Side-chain swaps in a minibinder for a Roseibacillus transcriptional repressor

Target, a transcriptional repressor from Roseibacillus (possibly one domain of it): MERCEHGHYVCADTILARAKEAGLRKTKALQAVVTALAEEGTPMPLNDLEKAPGVAGLCDRTTLFRLLNRLSEHGLVRRLGLHERAAYFTLAMPGGHHDYLICKDCGSVEILELACPVKELEEEVARTSGYRNLYHELEIYGVCPACHG

Starting binder: GRRGEEDYAEFLEQMAAHLNFERYEDDPEDAAEFLEDIAWFVGDEELRALAARVREALRGTSDEDEAEAILRRAFPEFRRILDAKLERLRRRLQ

Predicted starting complex, target first:
Amino acid sequence: MERCEHGHYVCADTILARAKEAGLRKTKALQAVVTALAEEGTPMPLNDLEKAPGVAGLCDRTTLFRLLNRLSEHGLVRRLGLHERAAYFTLAMPGGHHDYLICKDCGSVEILELACPVKELEEEVARTSGYRNLYHELEIYGVCPACHG
Amino acid sequence: GRRGEEDYAEFLEQMAAHLNFERYEDDPEDAAEFLEDIAWFVGDEELRALAARVREALRGTSDEDEAEAILRRAFPEFRRILDAKLERLRRRLQ
């Protein structure tokens, strides 16, 4: 997992460049949303993103989730979270690798920074299946310390 | 937990309130896209299937009156599904 010069896992400038290549207009809303997600560095629920500095007051909720879907369609945003819970959003790259820990009670989402055993599994799958350009995304569900006491 | 479910319920309420075809009657493409975006955000298979059927039906016609008829039928069905999901969620939150 690569960090940019600002210490982020996914750099806002890279995502904005990819969005432009995909044909998305570089509006103030697009820049604000991508910047807020990059600065957070971990997945954000929609309500937090709506209130984030630079985003608050710039676009309404409908505009926000629709913009997130445009980004998702190009692999630049990933929607996370449990069924029937608030969705979380994070920046992503096509072929990128993110592992997450999700609390099934409160819906909190954390990045897992350990990557070791799944890489070997991917290599074996490539050998046995013949697929190329494999990637994975791992979501581990449980109950966080705050919820189980 | 409960906060995440309450935030989700608030979203469903807001989207159901915005499912008024008259807001989109001049732009069928935007109407179809709005339904697709809701289905994506909610992550519901029934909504995704309905949005896909709407998109396919719209691809099959260039007649503006036919496109309007398709969307006029779809918006209430989308709303009904959202309302049912909201009702179930509210019973769990009691």
């Amino acid at each position: 997992m690569e960090r940019c010069e600002h210490g982020h896992y996914v750099c806002a400038d890279t995502i904005l460049a990819r969005a432009k290549e995909a044909g998305l207009r570089k509006t103030k809303a697009l820049q604000a949303v991508v910047t807020a997600l990059a600065e957070e560095g971990t997945p954000m629920p929609l309500n937090d993103l709506e209130k984030a500095p630079g985003v608050a007051g710039l676009c309404d909720r409908t505009t926000l989730f629709r913009l997130l879907n445009r980004l998702s369609e190009h692999g630049l945003v990933r929607r996370l979270g449990l069924h029937e819970r608030a969705a979380y959003f994070t920046l992503a790259m096509p072929g990128g690798h993110h592992d997450y820990l999700i609390c099934k009670d409160c819906g909190s989402v954390e990045i897992l920074e350990l990557a070791c055993p799944v890489k070997e599994l991917e290599e074996e799958v490539a050998r046995t299946s013949g697929y190329r350009n494999l990637y994975h995304e791992l979501e581990i569900y449980g109950v966080c310390p705050a919820c189980h006491g | 937990g409960r906060r995440g479910e309450e935030d989700y319920a608030e979203f469903l309420e807001q989207m159901a309130a915005h499912l008024n075809f008259e807001r989109y009657e001049d732009d069928p493409e935007d109407a179809a896209e709005f339904l697709e975006d809701i289905a994506w955000f909610v992550g519901d298979e029934e909504l995704r299937a309905l949005a896909a059927r709407v998109r396919e039906a719209l691809r099959g016609t260039s007649d503006e009156d036919e496109a309007e008829a398709i969307l006029r039928r779809a918006f209430p069905e989308f709303r009904r599904i959202l309302d049912a999901k909201l009702e179930r969620l509210r019973r769990r939150l009691q």

All structures and binding changes here are a computer model's predictions, not measurements.

The first variant is W40F. Trp40, in the binder's second helix, lies against target Leu68, Asn69, Ser72, Arg79 and Phe89, hydrogen bonding to Asn69 and Ser72. The variant ranks lower than the starting design. Phenylalanine reaches only Asn69, and its smaller ring, with no hydrogen bond donor, probably accounts for the drop in this setting.

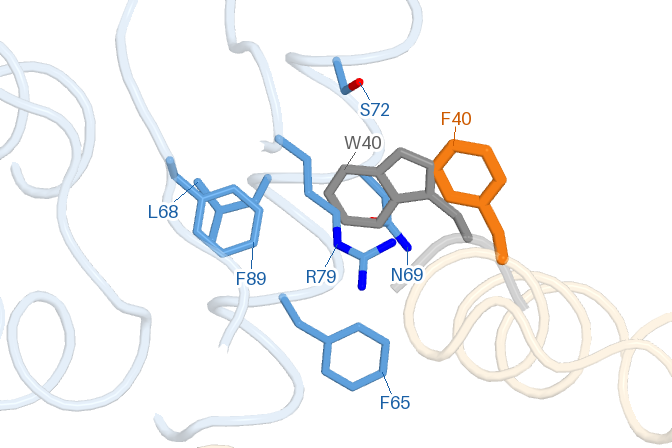
W40F near target Asn69, Ser72 and Phe89, with the old side chain gray, the new one orange and target residues blue. These views use one predicted model apiece and draw its polar contacts as dashes; the text goes by what most predictions agree on, which may be fewer bonds.

G4K and F41K come next. Gly4, in the binder's first helix, makes a backbone hydrogen bond with target Ala86, while Phe41, in the second, rests on target Leu46, Phe65, Ala87 and Phe89. Computed binding goes down sharply. The model cannot place this binder reliably. Putting a charge on that greasy patch is a plausible cause, though Lys4 may contribute.

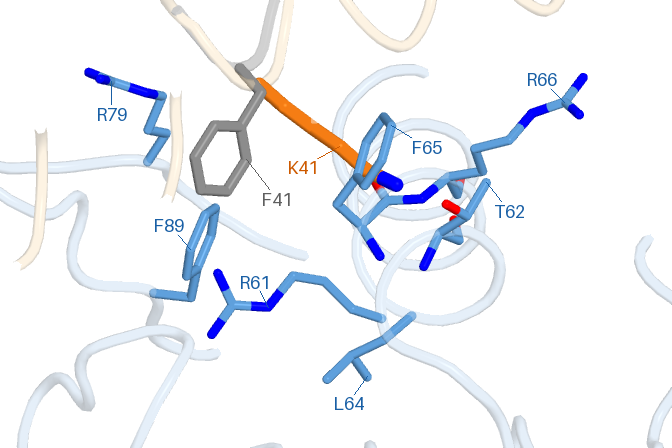
F41K, overlaid on the earlier design's pose, near target Phe65, Arg79 and Phe89.

D7Y and E33Y replace two acids, again in the starting design. Asp7 hydrogen bonds to target Asn47, and Glu33 forms salt bridges with target Arg66 and Arg70. The pair is predicted to impair binding severely. No dependable pose emerges, so lost charge pairing and added bulk are only candidate explanations.

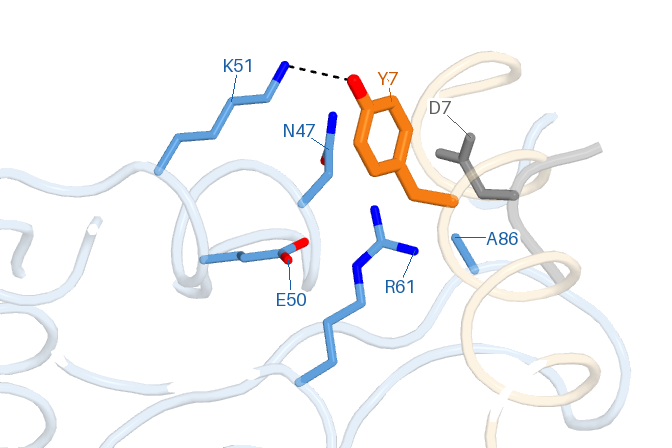
D7Y with target Asn47, Glu50 and Arg61.

Q14S and M15I alter neighbors in the first helix. Gln14 hydrogen bonds to target Arg61, and Met15 leans on target Phe65. This variant ranks higher and becomes the best design so far. Ser14 and Ile15 touch the same partners, without the hydrogen bond, while binder Tyr8 gains a hydrogen bond to target Arg79 and contact with Ala87. Binder Trp40 loses contacts. The binder may settle differently, but neither swap can be credited alone.

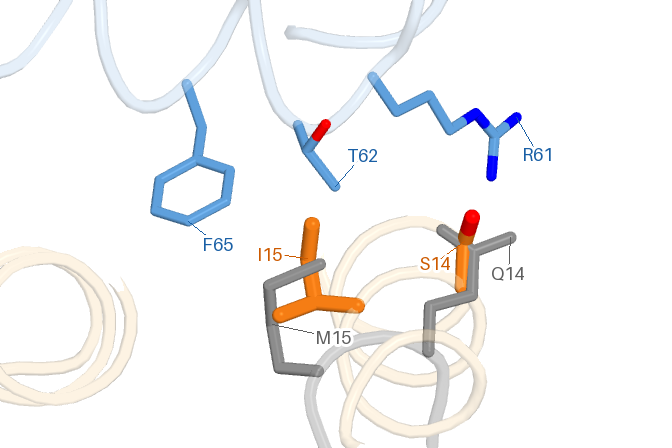
M15I and Q14S beside target Arg61, Thr62 and Phe65.

On that new background come E5S and E10L. Glu5 forms a salt bridge with target Arg85, while Glu10 pairs with target Arg61 and hydrogen bonds to Asn47. Computed binding goes down. Ser5 and Leu10 still hydrogen bond to those arginines, through backbone atoms. The likely cost is giving up both salt bridges with little new packing in return.

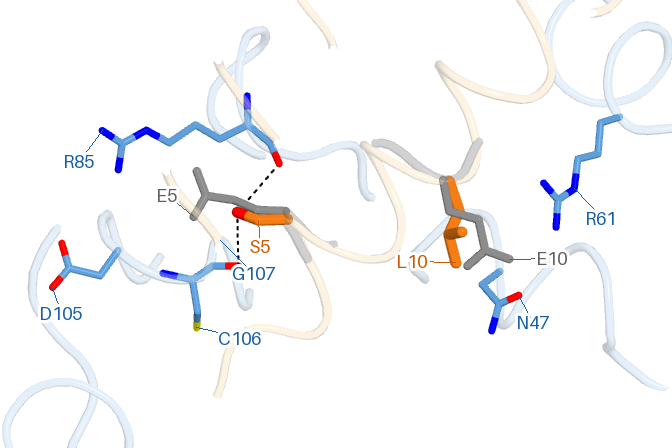
E5S and E10L with target Asn47, Arg61 and Arg85.

The next variant combines E5F with W40F. Glu5 still pairs with target Arg85, whereas Trp40 now has no consistent partner. Together the swaps are expected to help, and both are kept. Phe5 spreads across target Leu82, Arg85, Ala86 and the loop from Lys104 to Gly107, adding a backbone hydrogen bond to Cys106. Phe40 meets target Asn69 and Glu73. Since W40F alone ranked lower earlier, the broad Phe5 contact is the likelier source of the gain, although position 40 now has different surroundings.

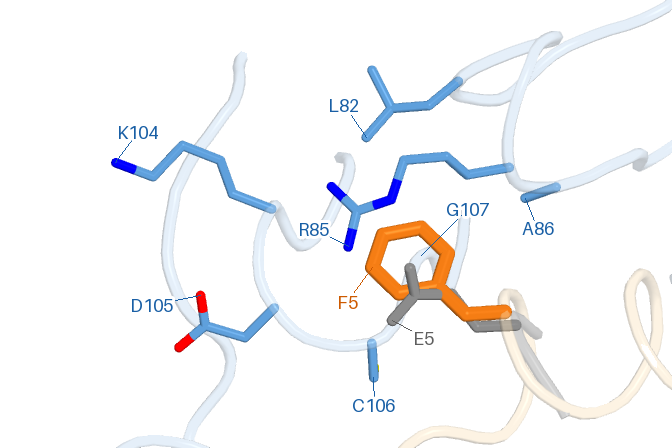
E5F among target Leu82, Arg85, Ala86 and Lys104 to Gly107.

D7L changes only Asp7, which lies against target Leu46 and Asn47 and hydrogen bonds to their backbone. The variant ranks far below the best design so far. Leucine touches target Pro45 and Asn47 but cannot accept those hydrogen bonds, and binder Glu10 loses its salt bridge to target Arg61. This site seems to favor a small polar acceptor.

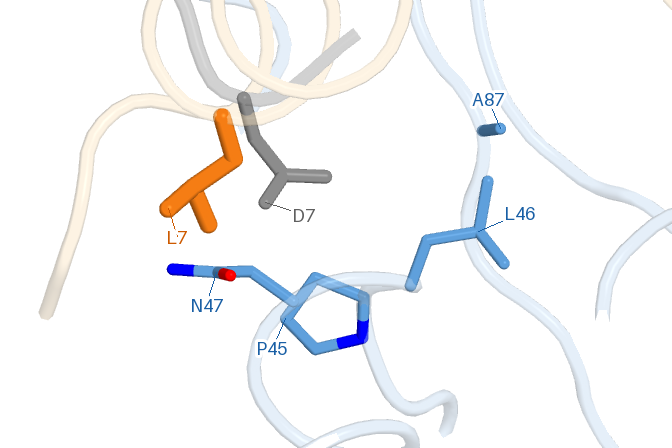
D7L beside target Pro45, Leu46 and Asn47.

R3N is paired with F41D. Arg3 only grazes target Cys106, while Phe41 contacts target Leu46, Phe65, Asn69 and Phe89, and its backbone hydrogen bonds to Arg79. The swaps are expected to hurt badly. The binder's placement becomes uncertain. Because Arg3 touches so little, a carboxylate facing hydrophobic side chains at position 41 is the stronger suspect.

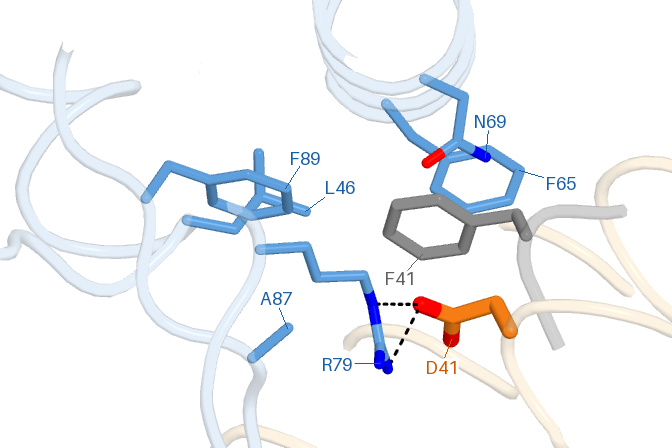
F41D near target Leu46, Phe65 and Phe89.

F34K and F40Q remove two rings from the second helix. Phe34 covers target Thr62, Phe65 and Arg66, and Phe40 touches target Asn69 and Glu73. The variant ranks lower. Lys34 loses Phe65 and brings a positive charge close to Arg66, which probably outweighs the hydrogen bonds that Gln40 makes to target Arg70 and Glu73.

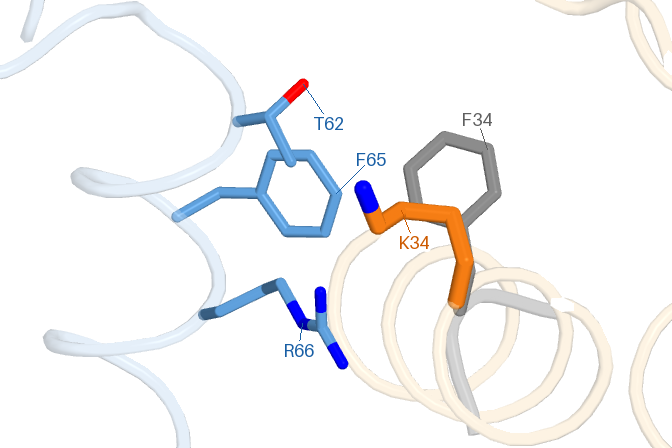
F34K with target Thr62, Phe65 and Arg66.

In F5L with D30N, the outgoing residues are Phe5, which spans the target loops around Arg85 and Cys106, and Asp30, which forms a salt bridge with target Arg66. A large fall in computed binding follows. Leu5 retains only Arg85 and Cys106, and Asn30 makes a neutral hydrogen bond to Arg66. Reduced packing and weaker electrostatic attraction could both contribute.

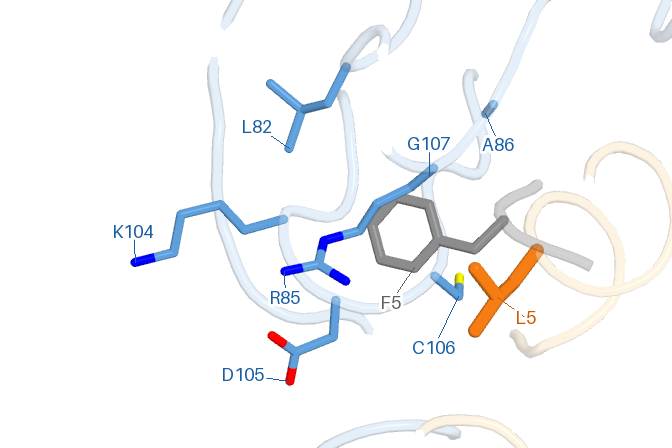
F5L near target Leu82, Arg85 and Cys106.

Y8V and F11W change the aromatic middle of the first helix. Tyr8 hydrogen bonds to target Arg79 and lies along Glu84 to Ala87, while Phe11 sits on target Leu46, Arg61, Leu64 and Phe65. The combination is predicted to impair binding. Val8 loses Arg79 and Glu84. Trp11 adds target Glu50 and a hydrogen bond to Asn47, but binder Ser14 and Ile38 lose their contacts. The larger ring may displace its neighbors, or simply fail to make up for the tyrosine.

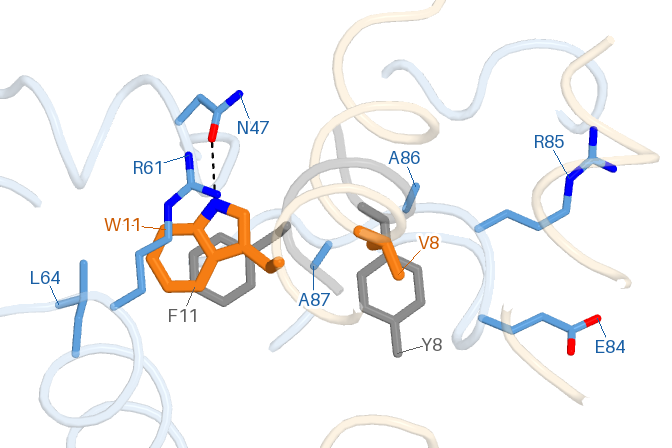
Y8V and F11W with target Asn47, Arg61 and Glu84 to Ala87.

F40S is tried with L89Y. Phe40 rests on target Asn69 and Glu73, and Leu89, in the binder's fourth helix, touches target Arg85. This variant ranks much lower. Ser40 finds no lasting partner. Tyr89 hydrogen bonds to the Arg85 backbone, but binder Phe5 loses target Leu82 and Arg85, suggesting that the two rings compete for space. Either change could be costly.

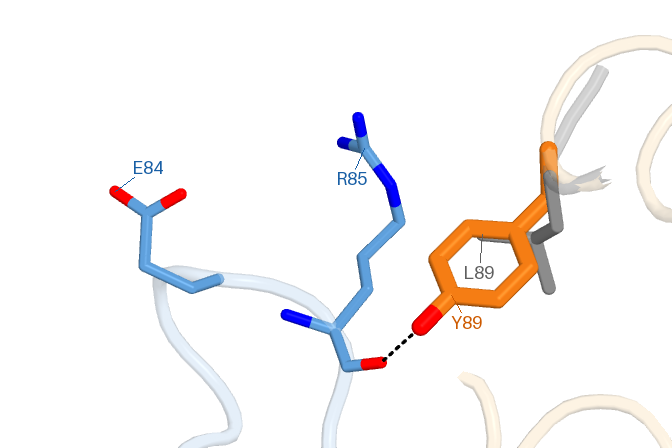
L89Y beside target Glu84 and Arg85.

I15L and F41R both involve residues touching target Phe65, with Phe41 also covering Leu46, Asn69 and Phe89. Computed binding drops steeply. There is no trustworthy pose to inspect. Leucine is a mild substitute for isoleucine, so suspicion falls mainly on arginine, a positive charge on a hydrophobic patch bordered by target arginines.

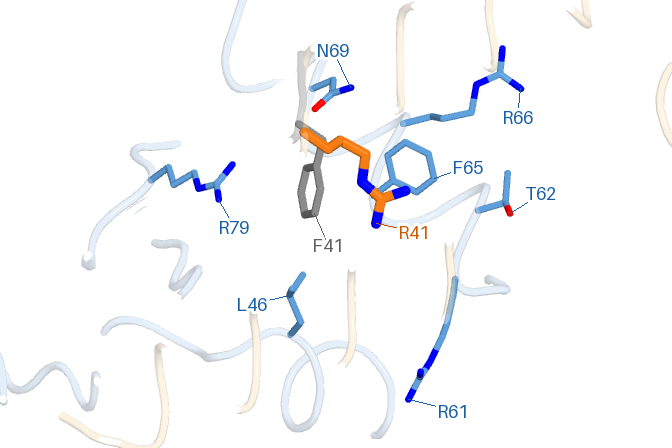
F41R, overlaid on the earlier design's pose, near target Leu46, Phe65, Arg66 and Arg79.

F40A and F41V shrink adjacent residues: Phe40, against target Asn69 and Glu73, and Phe41, on the patch around target Phe65. They are expected to hurt considerably. Ala40 merely brushes Asn69 and Arg79. Val41 holds Phe65, Phe89 and the backbone bond to Arg79 but loses Leu46 and Asn69. Staying hydrophobic is apparently insufficient when both side chains are this small.

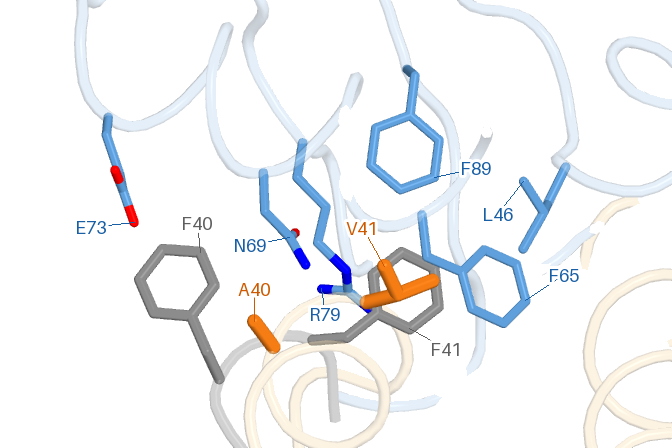
F41V and F40A with target Leu46, Phe65, Asn69 and Phe89.

G1M and E10Q replace Gly1, at the binder's tip with no stable contact, and Glu10, which pairs with target Arg61. Computed binding is essentially unchanged, and the swaps are not kept. Met1 just reaches target Ala146, and Gln10 hydrogen bonds to target Asn47. The salt bridge may be dispensable when another polar contact replaces it.

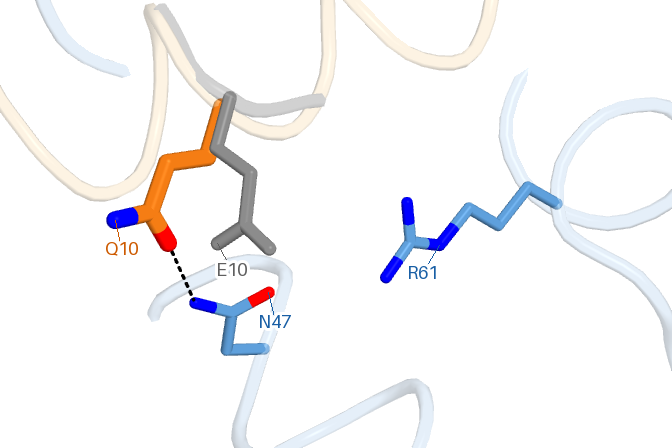
E10Q with target Asn47 and Arg61.

G4V adds a side chain at Gly4, whose backbone now hydrogen bonds to target Cys106. The swap is predicted to improve binding and joins the best design so far. Val4 nestles against target Ala86, Tyr88 and Gly107. Binder Phe5 and Asp7 lose hydrogen bonds to the target backbone, but filling space that glycine left empty appears to be worth more.

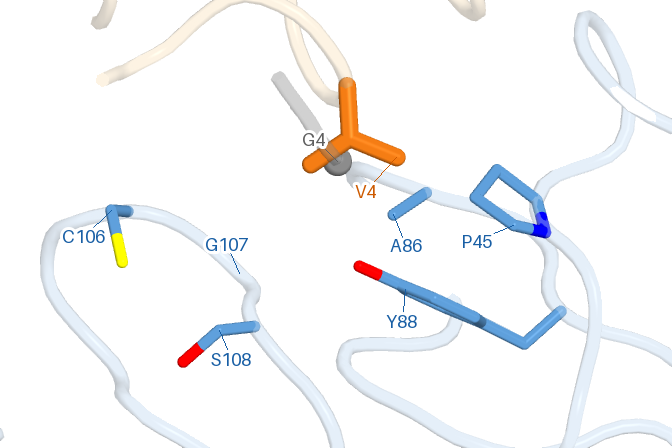
G4V among target Ala86, Tyr88 and Gly107.

Y8R and F41Q replace two residues that hydrogen bond to target Arg79. Tyr8 also lines target Glu84 to Ala87, and Phe41 covers the patch around target Phe65. The variant ranks far lower. No convincing pose is found. Arg8 might repel target Arg79 and Arg85, and Gln41 offers a polar amide to a greasy surface.

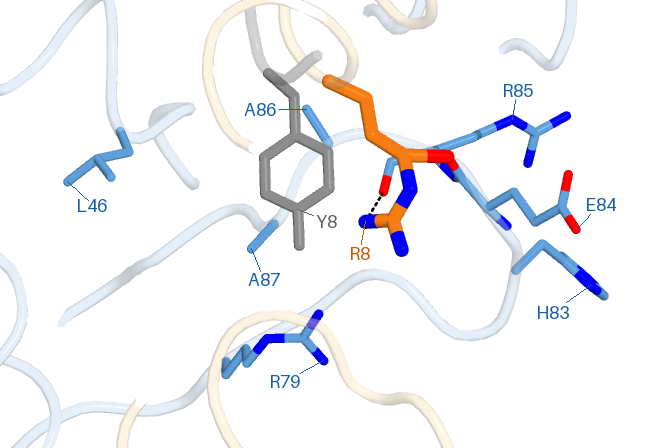
Y8R near target Arg79, Glu84 and Arg85.

The best design overall carries G4V, E5F, Q14S, M15I and W40F. It ranks far higher than the start, and its interface is predicted with confidence.

Final binder: GRRVFEDYAEFLESIAAHLNFERYEDDPEDAAEFLEDIAFFVGDEELRALAARVREALRGTSDEDEAEAILRRAFPEFRRILDAKLERLRRRLQ

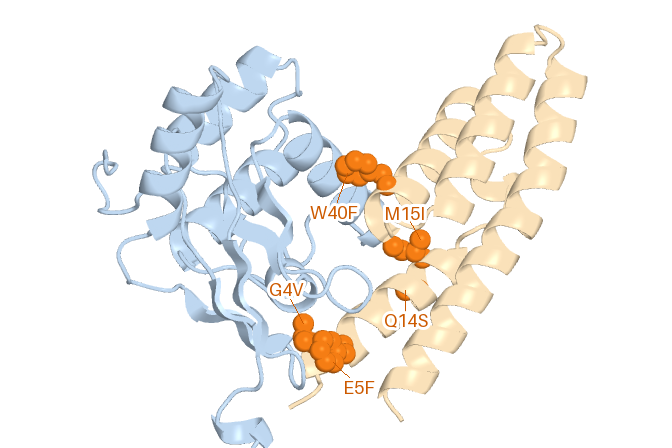
The final complex, with the target pale blue, the binder pale orange and side chains that differ from the start as orange spheres.

For this target, the predictions favor a hydrophobic core around target Phe65, supplied by binder Phe11, Ile15, Phe34, Ile38 and Phe41. Position 41 appears to need its large ring: every variant replacing it ranks far lower, though each includes a second swap. The target loops around Ala86 and Cys106 suit a compact hydrophobic residue at binder position 4, a broad ring at 5 and a tyrosine at 8 that can reach target Arg79.

Around the rim, the predictions favor aspartate at binder position 7 beside target Asn47, and acids at 30, 33 and 37 facing target Arg66 and Arg70. Position 10 seems to accept glutamate or glutamine, serine is accommodated at 14, and position 40 fares best with a ring, whose preferred size may depend on context. The changes to avoid are charged or polar groups in the core, positive charges beside the target's arginines, leucine at 7, and shrinking the rings that provide most of the modelled packing.